# Side-chain edits in a nanobody directed at an archaeal calcineurin-like phosphoesterase

The target was a calcineurin-like phosphoesterase domain-containing protein from Archaea.

Target sequence: MEEIEVENSIFFTRYGAAYLEDISAVVVSDIHLGYEDVLAMNGIFIPRVQSQMIYDTVDLIIKRYKPDKFIIDGDLKHEFSRNTPQEWDDVYELLERIGKKSEPIVVKGNHDNYVANIASKLNLRTYDIYKEGRYTFHHGHKTFGWDEFAIIGNEHPAVGLRDSVDSVLKLHCFLYFKKERLIVLPAMSIYAGGSDILKNDISSPVLKKVELNEGRVYGLWDAYGTIDLGTVGGLL

Starting nanobody, numbered sequentially: DVQLQASGGGSVQAGGSLRLSCVASQNISDFSNLGWYRQVPGSQRERVALILLEKTFYAGSVEGRFTISRDNAKNSIYLQMNNLKPEDSAVYYCRAFRSGDYWGQGTQVTVSS

Here is the predicted structure of the unmutated complex.
Amino acid sequence: MEEIEVENSIFFTRYGAAYLEDISAVVVSDIHLGYEDVLAMNGIFIPRVQSQMIYDTVDLIIKRYKPDKFIIDGDLKHEFSRNTPQEWDDVYELLERIGKKSEPIVVKGNHDNYVANIASKLNLRTYDIYKEGRYTFHHGHKTFGWDEFAIIGNEHPAVGLRDSVDSVLKLHCFLYFKKERLIVLPAMSIYAGGSDILKNDISSPVLKKVELNEGRVYGLWDAYGTIDLGTVGGLL
Amino acid sequence: DVQLQASGGGSVQAGGSLRLSCVASQNISDFSNLGWYRQVPGSQRERVALILLEKTFYAGSVEGRFTISRDNAKNSIYLQMNNLKPEDSAVYYCRAFRSGDYWGQGTQVTVSS
Repeated sequence: MEEIEVENSIFFTRYGAAYLEDISAVVVSDIHLGYEDVLAMNGIFIPRVQSQMIYDTVDLIIKRYKPDKFIIDGDLKHEFSRNTPQEWDDVYELLERIGKKSEPIVVKGNHDNYVANIASKLNLRTYDIYKEGRYTFHHGHKTFGWDEFAIIGNEHPAVGLRDSVDSVLKLHCFLYFKKERLIVLPAMSIYAGGSDILKNDISSPVLKKVELNEGRVYGLWDAYGTIDLGTVGGLL
Repeated sequence: DVQLQASGGGSVQAGGSLRLSCVASQNISDFSNLGWYRQVPGSQRERVALILLEKTFYAGSVEGRFTISRDNAKNSIYLQMNNLKPEDSAVYYCRAFRSGDYWGQGTQVTVSS
């Protein structure tokens, strides 16, 4: 499936973005640009491939959904303590690329202390919380209130399934808590390992207040796209 | 609504085999998520085997001994259980998922040492 409509005008896409048709927006989380540069500062040298992969994915999202707004719901950059040269260039390029076709909206996460400097160079605001239409956007690293729908990241949800040859398939996923009207985005970073929700490894303070077993799981599986896996409880 | 009827449980000595069957009241060919679960009194229900799309997944405790399968022409889900151990004793439930969860009534498996 390229996408699944989980509520009226709310689609979970195979790109790890939610498409919010009623406000003409897409939302992503946990991009963590600059990760390779952080590894290089610690003596670990890997190819710098994430930024180009993210740019390509963002281009595909914009081409397919043509959103008026492109919302980044926290943790756009990886490094907490400063902007590295890679982070500055990569974040600037991403926001500029989005801005050619869509309005970038930056919600700050717990890793985004310096992203405001880059955003200001592009005349963009950053938000601690962003509200539009039915939706409240927050990264989810702190508790917050909402009226209709909340959309968060931070948790990097995943599910692990063991196959017949003792290997483990780990799928990044969306979570949807229908009672609370709470949506949890998968991490967009290619380096995020994900928190296996079937092992109850939940760290977000927002998620500690919901019944995890009632959460609906939408897995991202390269060969099949977005897959409705049922509830967390049904997968245990 | 889909009704699931589980059968094939019983008593067997360790090392024996059983085959569980689960018959659905309607066509299940478009179900992408089918499984077998088990529960021992006083414990949480645990996933034993899962068909997800065209792939199968197993709990580590049953890997290599149990095989889940489906027969769409018979609207049926099966669990072949070989080399049974006393710790496999439980009530076994079949499950089908399509926008909602559907559970069978359970079938008891008892493995004596």

Every structure described here, and every gain, loss or absence of change, was computed rather than measured.

## 1. S32->Y

The edit S32->Y, in CDR1, made the nanobody more likely to bind, by the model. The starting design could not be placed reliably on the target, whereas Y32 rested against target I227 and hydrogen-bonded to the backbone of D228. Tyrosine probably suited this strand by offering both a broad nonpolar ring and a polar tip. This design became the baseline.

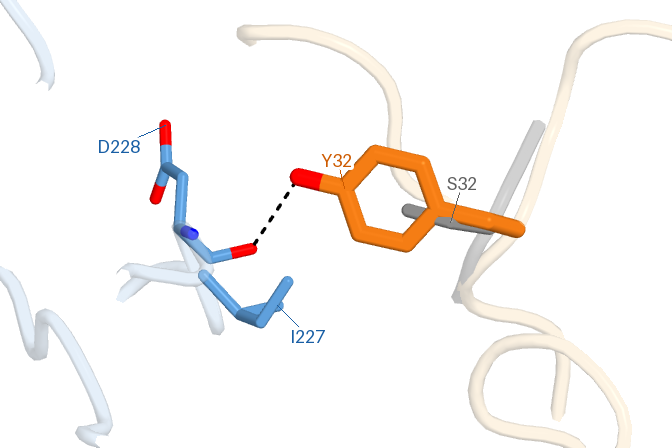
S32->Y beside target I227 and D228, with the old side chain gray, the new one orange and target residues blue. Here and below, any dashes link polar atoms that lie close in one sampled model; the discussion ignores those that don't recur across predictions.

## 2. F57->P

With F57->P in CDR2, predicted binding became less likely. F57 had lain against target L161, R162, D163, L169 and W221, but the proline variant had no dependable placement. Proline removes the aromatic ring and constrains the backbone, and either could explain the decline. F57 was retained.

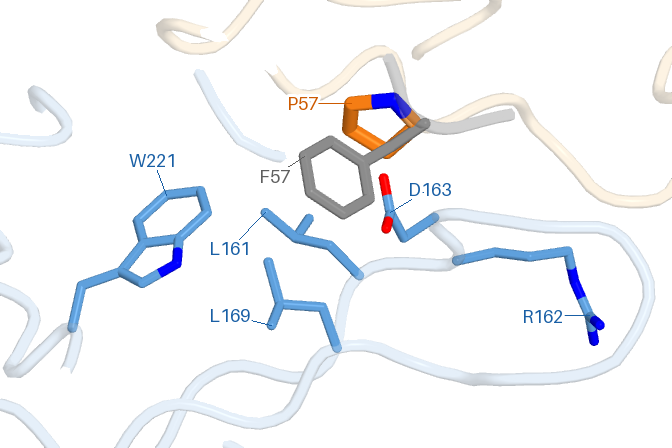
F57->P with target L161, R162, D163, L169 and W221.

## 3. N33->R

N33->R, in CDR1, left the design far less likely to bind in the model, and was discarded. N33 had hydrogen-bonded to the backbone of target L229; with arginine, the binding arrangement became uncertain. A long, charged side chain may be hard to accommodate beside that leucine.

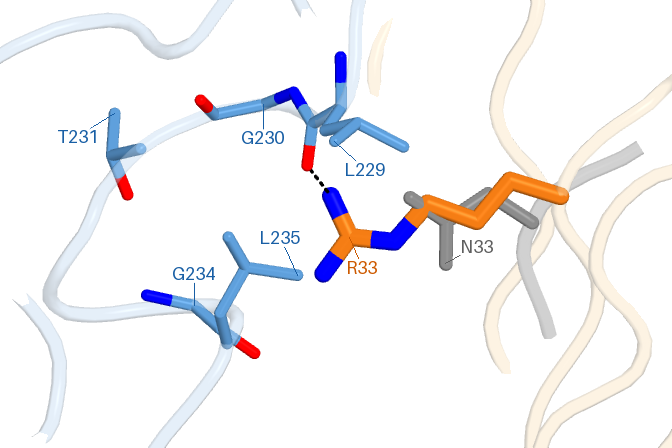
N33->R near target L229, G230, T231, G234 and L235.

## 4. L53->F and S99->Q

Together, L53->F in CDR2 and S99->Q in CDR3 raised the modelled likelihood of binding and set a new baseline. F53 met the same target residues as the leucine had, W221, Y224 and I227, perhaps fitting this largely aromatic patch more fully. S99 had only grazed target R216, whereas Q99 hydrogen-bonded to it through its own backbone. Binder N33 lost its bond to L229. Neither edit was tested alone, so the gain belonged to the pair.

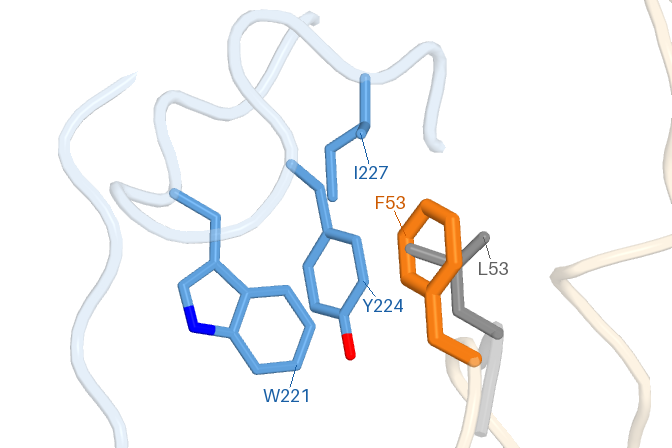
L53->F with target W221, Y224 and I227.

## 5. Y58->D

The CDR2 edit Y58->D left the design about as likely to bind, by the model. Both residues formed a backbone-to-backbone hydrogen bond with target R162. Aspartate added a salt bridge to that arginine, and binder R95 gained a hydrogen bond to the backbone of target G234, but Y58 and binder E63 no longer contributed their contacts with target S164. These changes may have cancelled out, and the baseline stood.

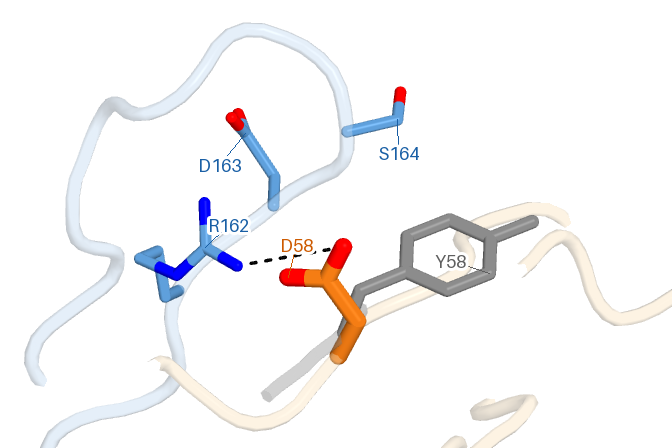
Y58->D beside target R162, D163 and S164.

## 6. Y32->K, F53->K and F57->M

This step combined Y32->K in CDR1 with F53->K and F57->M in CDR2, and the model judged binding far less likely. The variant could not be positioned with confidence. It lacked the tyrosine that had bonded to target D228 and the phenylalanines that had covered the surfaces around Y224 and L169. Flexible chains, especially charged ones, were probably poor substitutes for rings, although the individual effects were inseparable. None was kept.

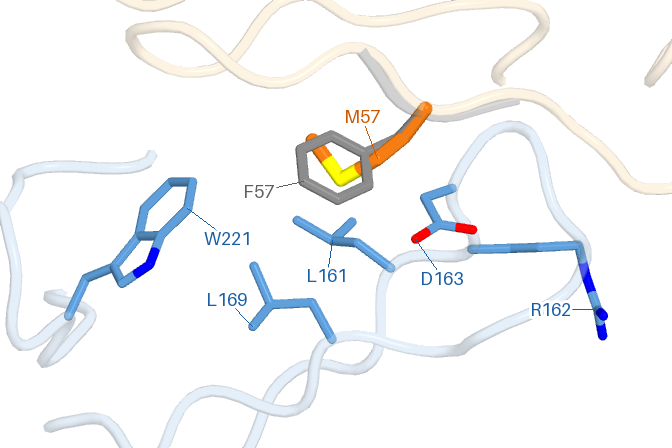
F57->M, laid onto the earlier design's pose, with target L161, R162, D163, L169 and W221.

## 7. L52->F, Y58->F and R95->S

Binding was predicted to be far less likely after L52->F and Y58->F in CDR2 and R95->S in CDR3, so the baseline was unchanged. No reliable complex emerged. L52 had nestled against target W221 and L229, where a larger ring may have caused crowding. Y58 had contacted target R162 and S164, while R95 had only brushed L229, G230 and G234. No single edit could be blamed.

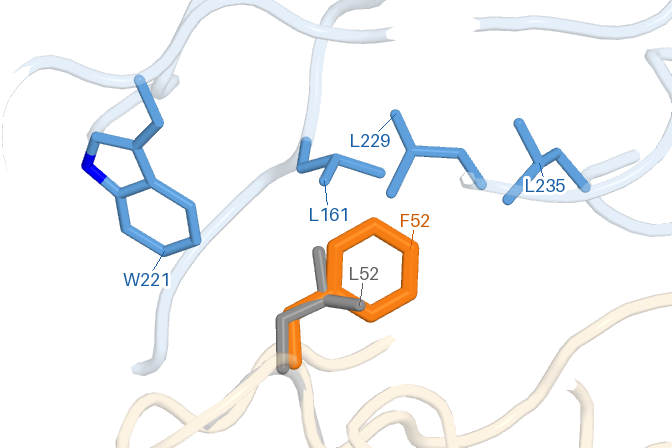
L52->F, laid onto the earlier design's pose, with target L161, W221, L229 and L235.

## 8. N33->L, Y58->D and G100->V

N33->L in CDR1, Y58->D in CDR2 and G100->V in CDR3 gave a design far more likely to bind, by the model, and it became the baseline. Where N33 had skimmed target D228 and L229, L33 settled against L229, pairing nonpolar side chains. D58 kept the backbone bond to target R162, this time without a salt bridge. Neither glycine nor valine at position 100 touched the target consistently.

Elsewhere, binder R95 gained a hydrogen bond to the G234 backbone, while binder Y37, F57 and E63 lost their packing against target G234, W221 and S164, respectively. Since Y58->D alone had been neutral, L33 was a plausible contributor, but an indirect effect of V100 or of the combination could not be excluded.

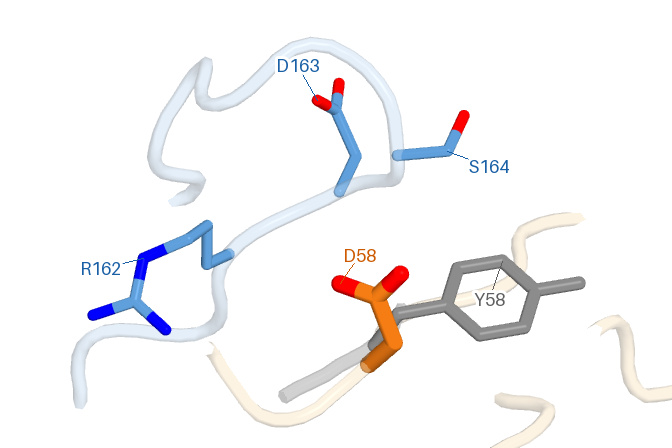
Y58->D with target R162, D163 and S164.

## 9. Y32->K and D58->T

Pairing Y32->K in CDR1 with D58->T in CDR2 made modelled binding far less likely. Y32 had packed against target I227 and D228 and bonded to the latter's backbone; lysine made no lasting contact, despite that nearby negative charge. T58 retained only a faint touch with target R162, and binder L50 lost contact with target L161. The interface thus appeared to loosen at both edited sites, and both edits were dropped.

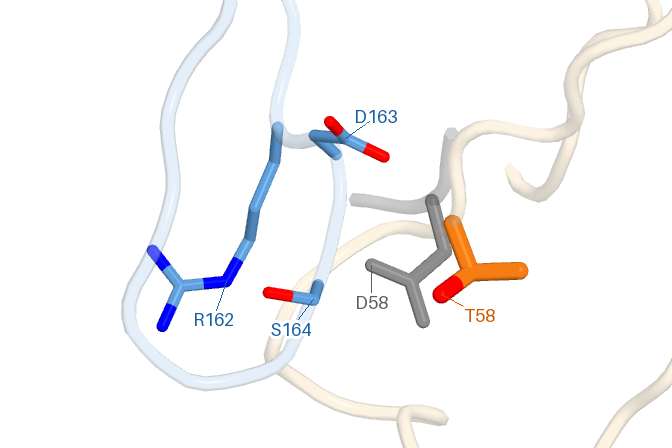
D58->T beside target R162, D163 and S164.

## 10. Y32->N and R95->M

Y32->N in CDR1 and R95->M in CDR3 sharply lowered the computed likelihood of binding and were not adopted. Neither new residue engaged the target steadily. Asparagine probably lacked the reach and surface of tyrosine at target I227 and D228, while methionine could not reproduce the arginine's hydrogen bond to the G234 backbone. Binder L50 again parted from target L161.

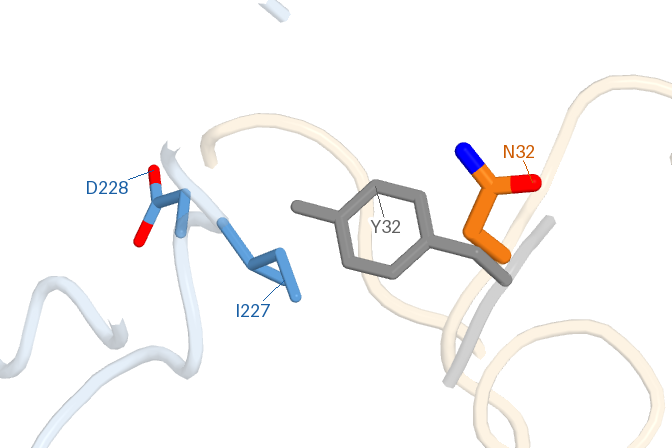
Y32->N with target I227 and D228.

## 11. L52->F, F53->G and F57->W

With L52->F, F53->G and F57->W, all in CDR2, the nanobody was far less likely to bind, by the model. Its position on the target became uncertain. Glycine removed the ring that had met target W221, Y224 and I227, while the other edits added bulk where L52 had met L229 and F57 had met L161 and L169. A gap, crowding or both could have been responsible. The baseline was kept.

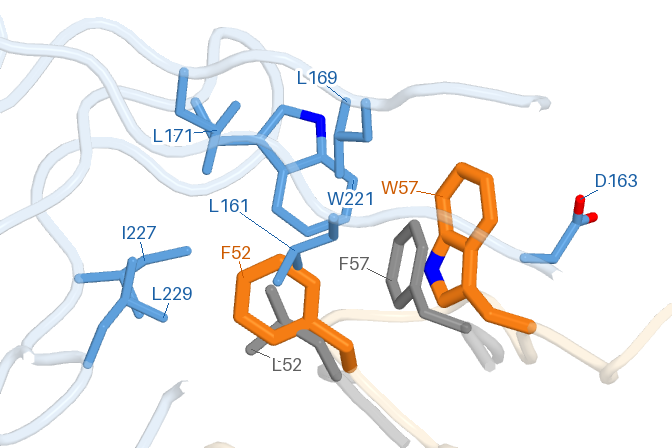
L52->F and F57->W among target L161, D163, L169, L171, W221, I227 and L229.

## 12. T56->G, D58->E and R95->D

The model rated binding far less likely following T56->G and D58->E in CDR2 and R95->D in CDR3, and all were set aside. It found no trustworthy placement. T56 had only marginally touched target D163, and D58 had bonded to R162 through its backbone. Aspartate at 95 could not ordinarily donate a hydrogen bond to the G234 backbone, making it a reasonable suspect, although glycine or glutamate might also have disturbed CDR2.

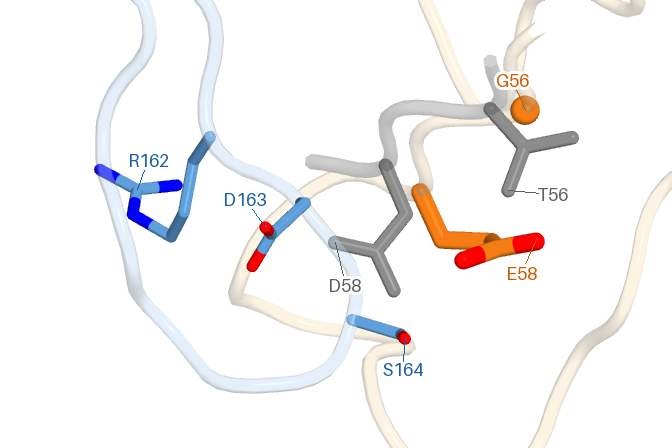
D58->E and T56->G, laid onto the earlier design's pose, with target R162, D163 and S164.

## 13. Y32->S, F53->L and D58->Y

Y32->S in CDR1, with F53->L and D58->Y in CDR2, restored the starting residues at these positions and made predicted binding far less likely. Serine scarcely reached target D228. L53 still met W221, Y224 and I227, and Y58 kept the R162 backbone bond. Y58 and binder E63 regained contact with target S164, while binder L50 lost L161. Losing Y32 was the most visible change and agreed with step 1, but it was not isolated here. The baseline remained.

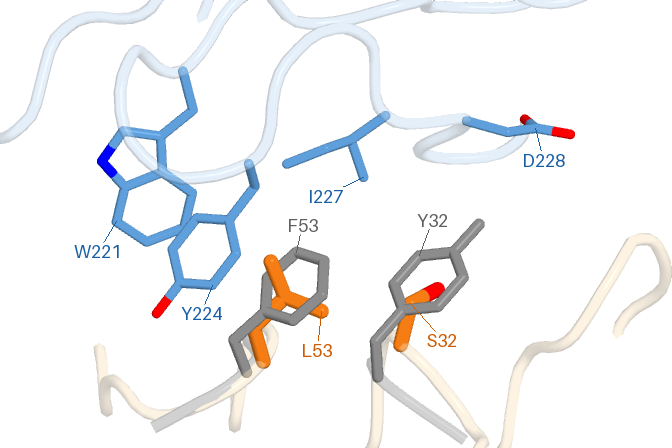
F53->L and Y32->S with target W221, Y224, I227 and D228.

## 14. L33->I

After L33->I in CDR1, the design was less likely to bind, by the model. Isoleucine still lay against target L229, and binder Y37 even regained packing with target G234, so the contacts did not explain the decline. Branching closer to the backbone may have fitted less well. Leucine stayed.

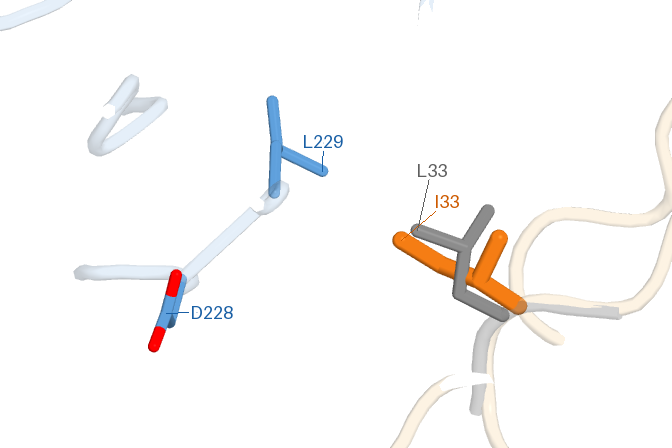
L33->I beside target D228 and L229.

## 15. F57->L

F57->L, in CDR2, reduced the modelled likelihood of binding and was not carried forward. Leucine reached the same target residues, L161, R162, D163 and L169, but binder L33 lost contact with target L229, and binder L50 with L161. The broader phenylalanine ring may have helped seat the rest of the interface.

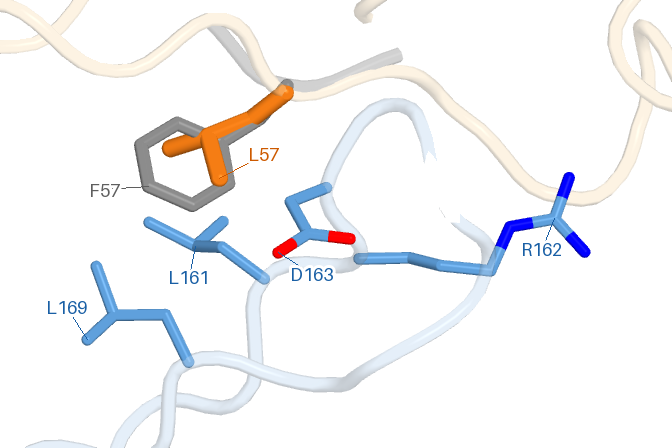
F57->L with target L161, R162, D163 and L169.

## The resulting design and the target's preferences

The best design came from step 8 and carried S32->Y, N33->L, L53->F, Y58->D, S99->Q and G100->V. It was predicted to be far more likely to bind than the starting nanobody, with a confidently modelled interface.

Final sequence: DVQLQASGGGSVQAGGSLRLSCVASQNISDFYLLGWYRQVPGSQRERVALILFEKTFDAGSVEGRFTISRDNAKNSIYLQMNNLKPEDSAVYYCRAFRQVDYWGQGTQVTVSS

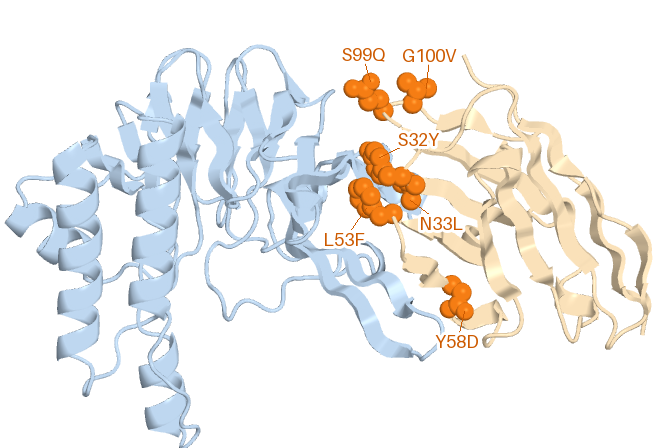
The final complex, with the target pale blue, the binder pale orange and side chains differing from the start as orange spheres.

The predictions favored aromatic and aliphatic side chains fitted against the target's strands. Single edits supported binder Y32 at target I227 and D228, L33 at L229, and F57 against L161, R162, D163 and L169. Combined edits suggested keeping L52 against W221 and L229, and F53 against W221, Y224 and I227. Binder L50, K55 and F97 added packing but were never varied.

Polar contacts largely involved backbone atoms. Binder R95 and the untested framework residues Y37 and R47 bonded to the target's main chain at G234 to L236, which suggested retaining a long hydrogen-bond donor at 95. D58 and Q99 used their own backbones to engage target R162 and R216, and the salt bridge seen at 58 brought no net gain.

The predictions argued against arginine or isoleucine at binder position 33 and proline or leucine at 57. Less certainly, because the evidence came from combined edits, they also disfavored removing the rings at 32 and 53, enlarging L52 or replacing R95.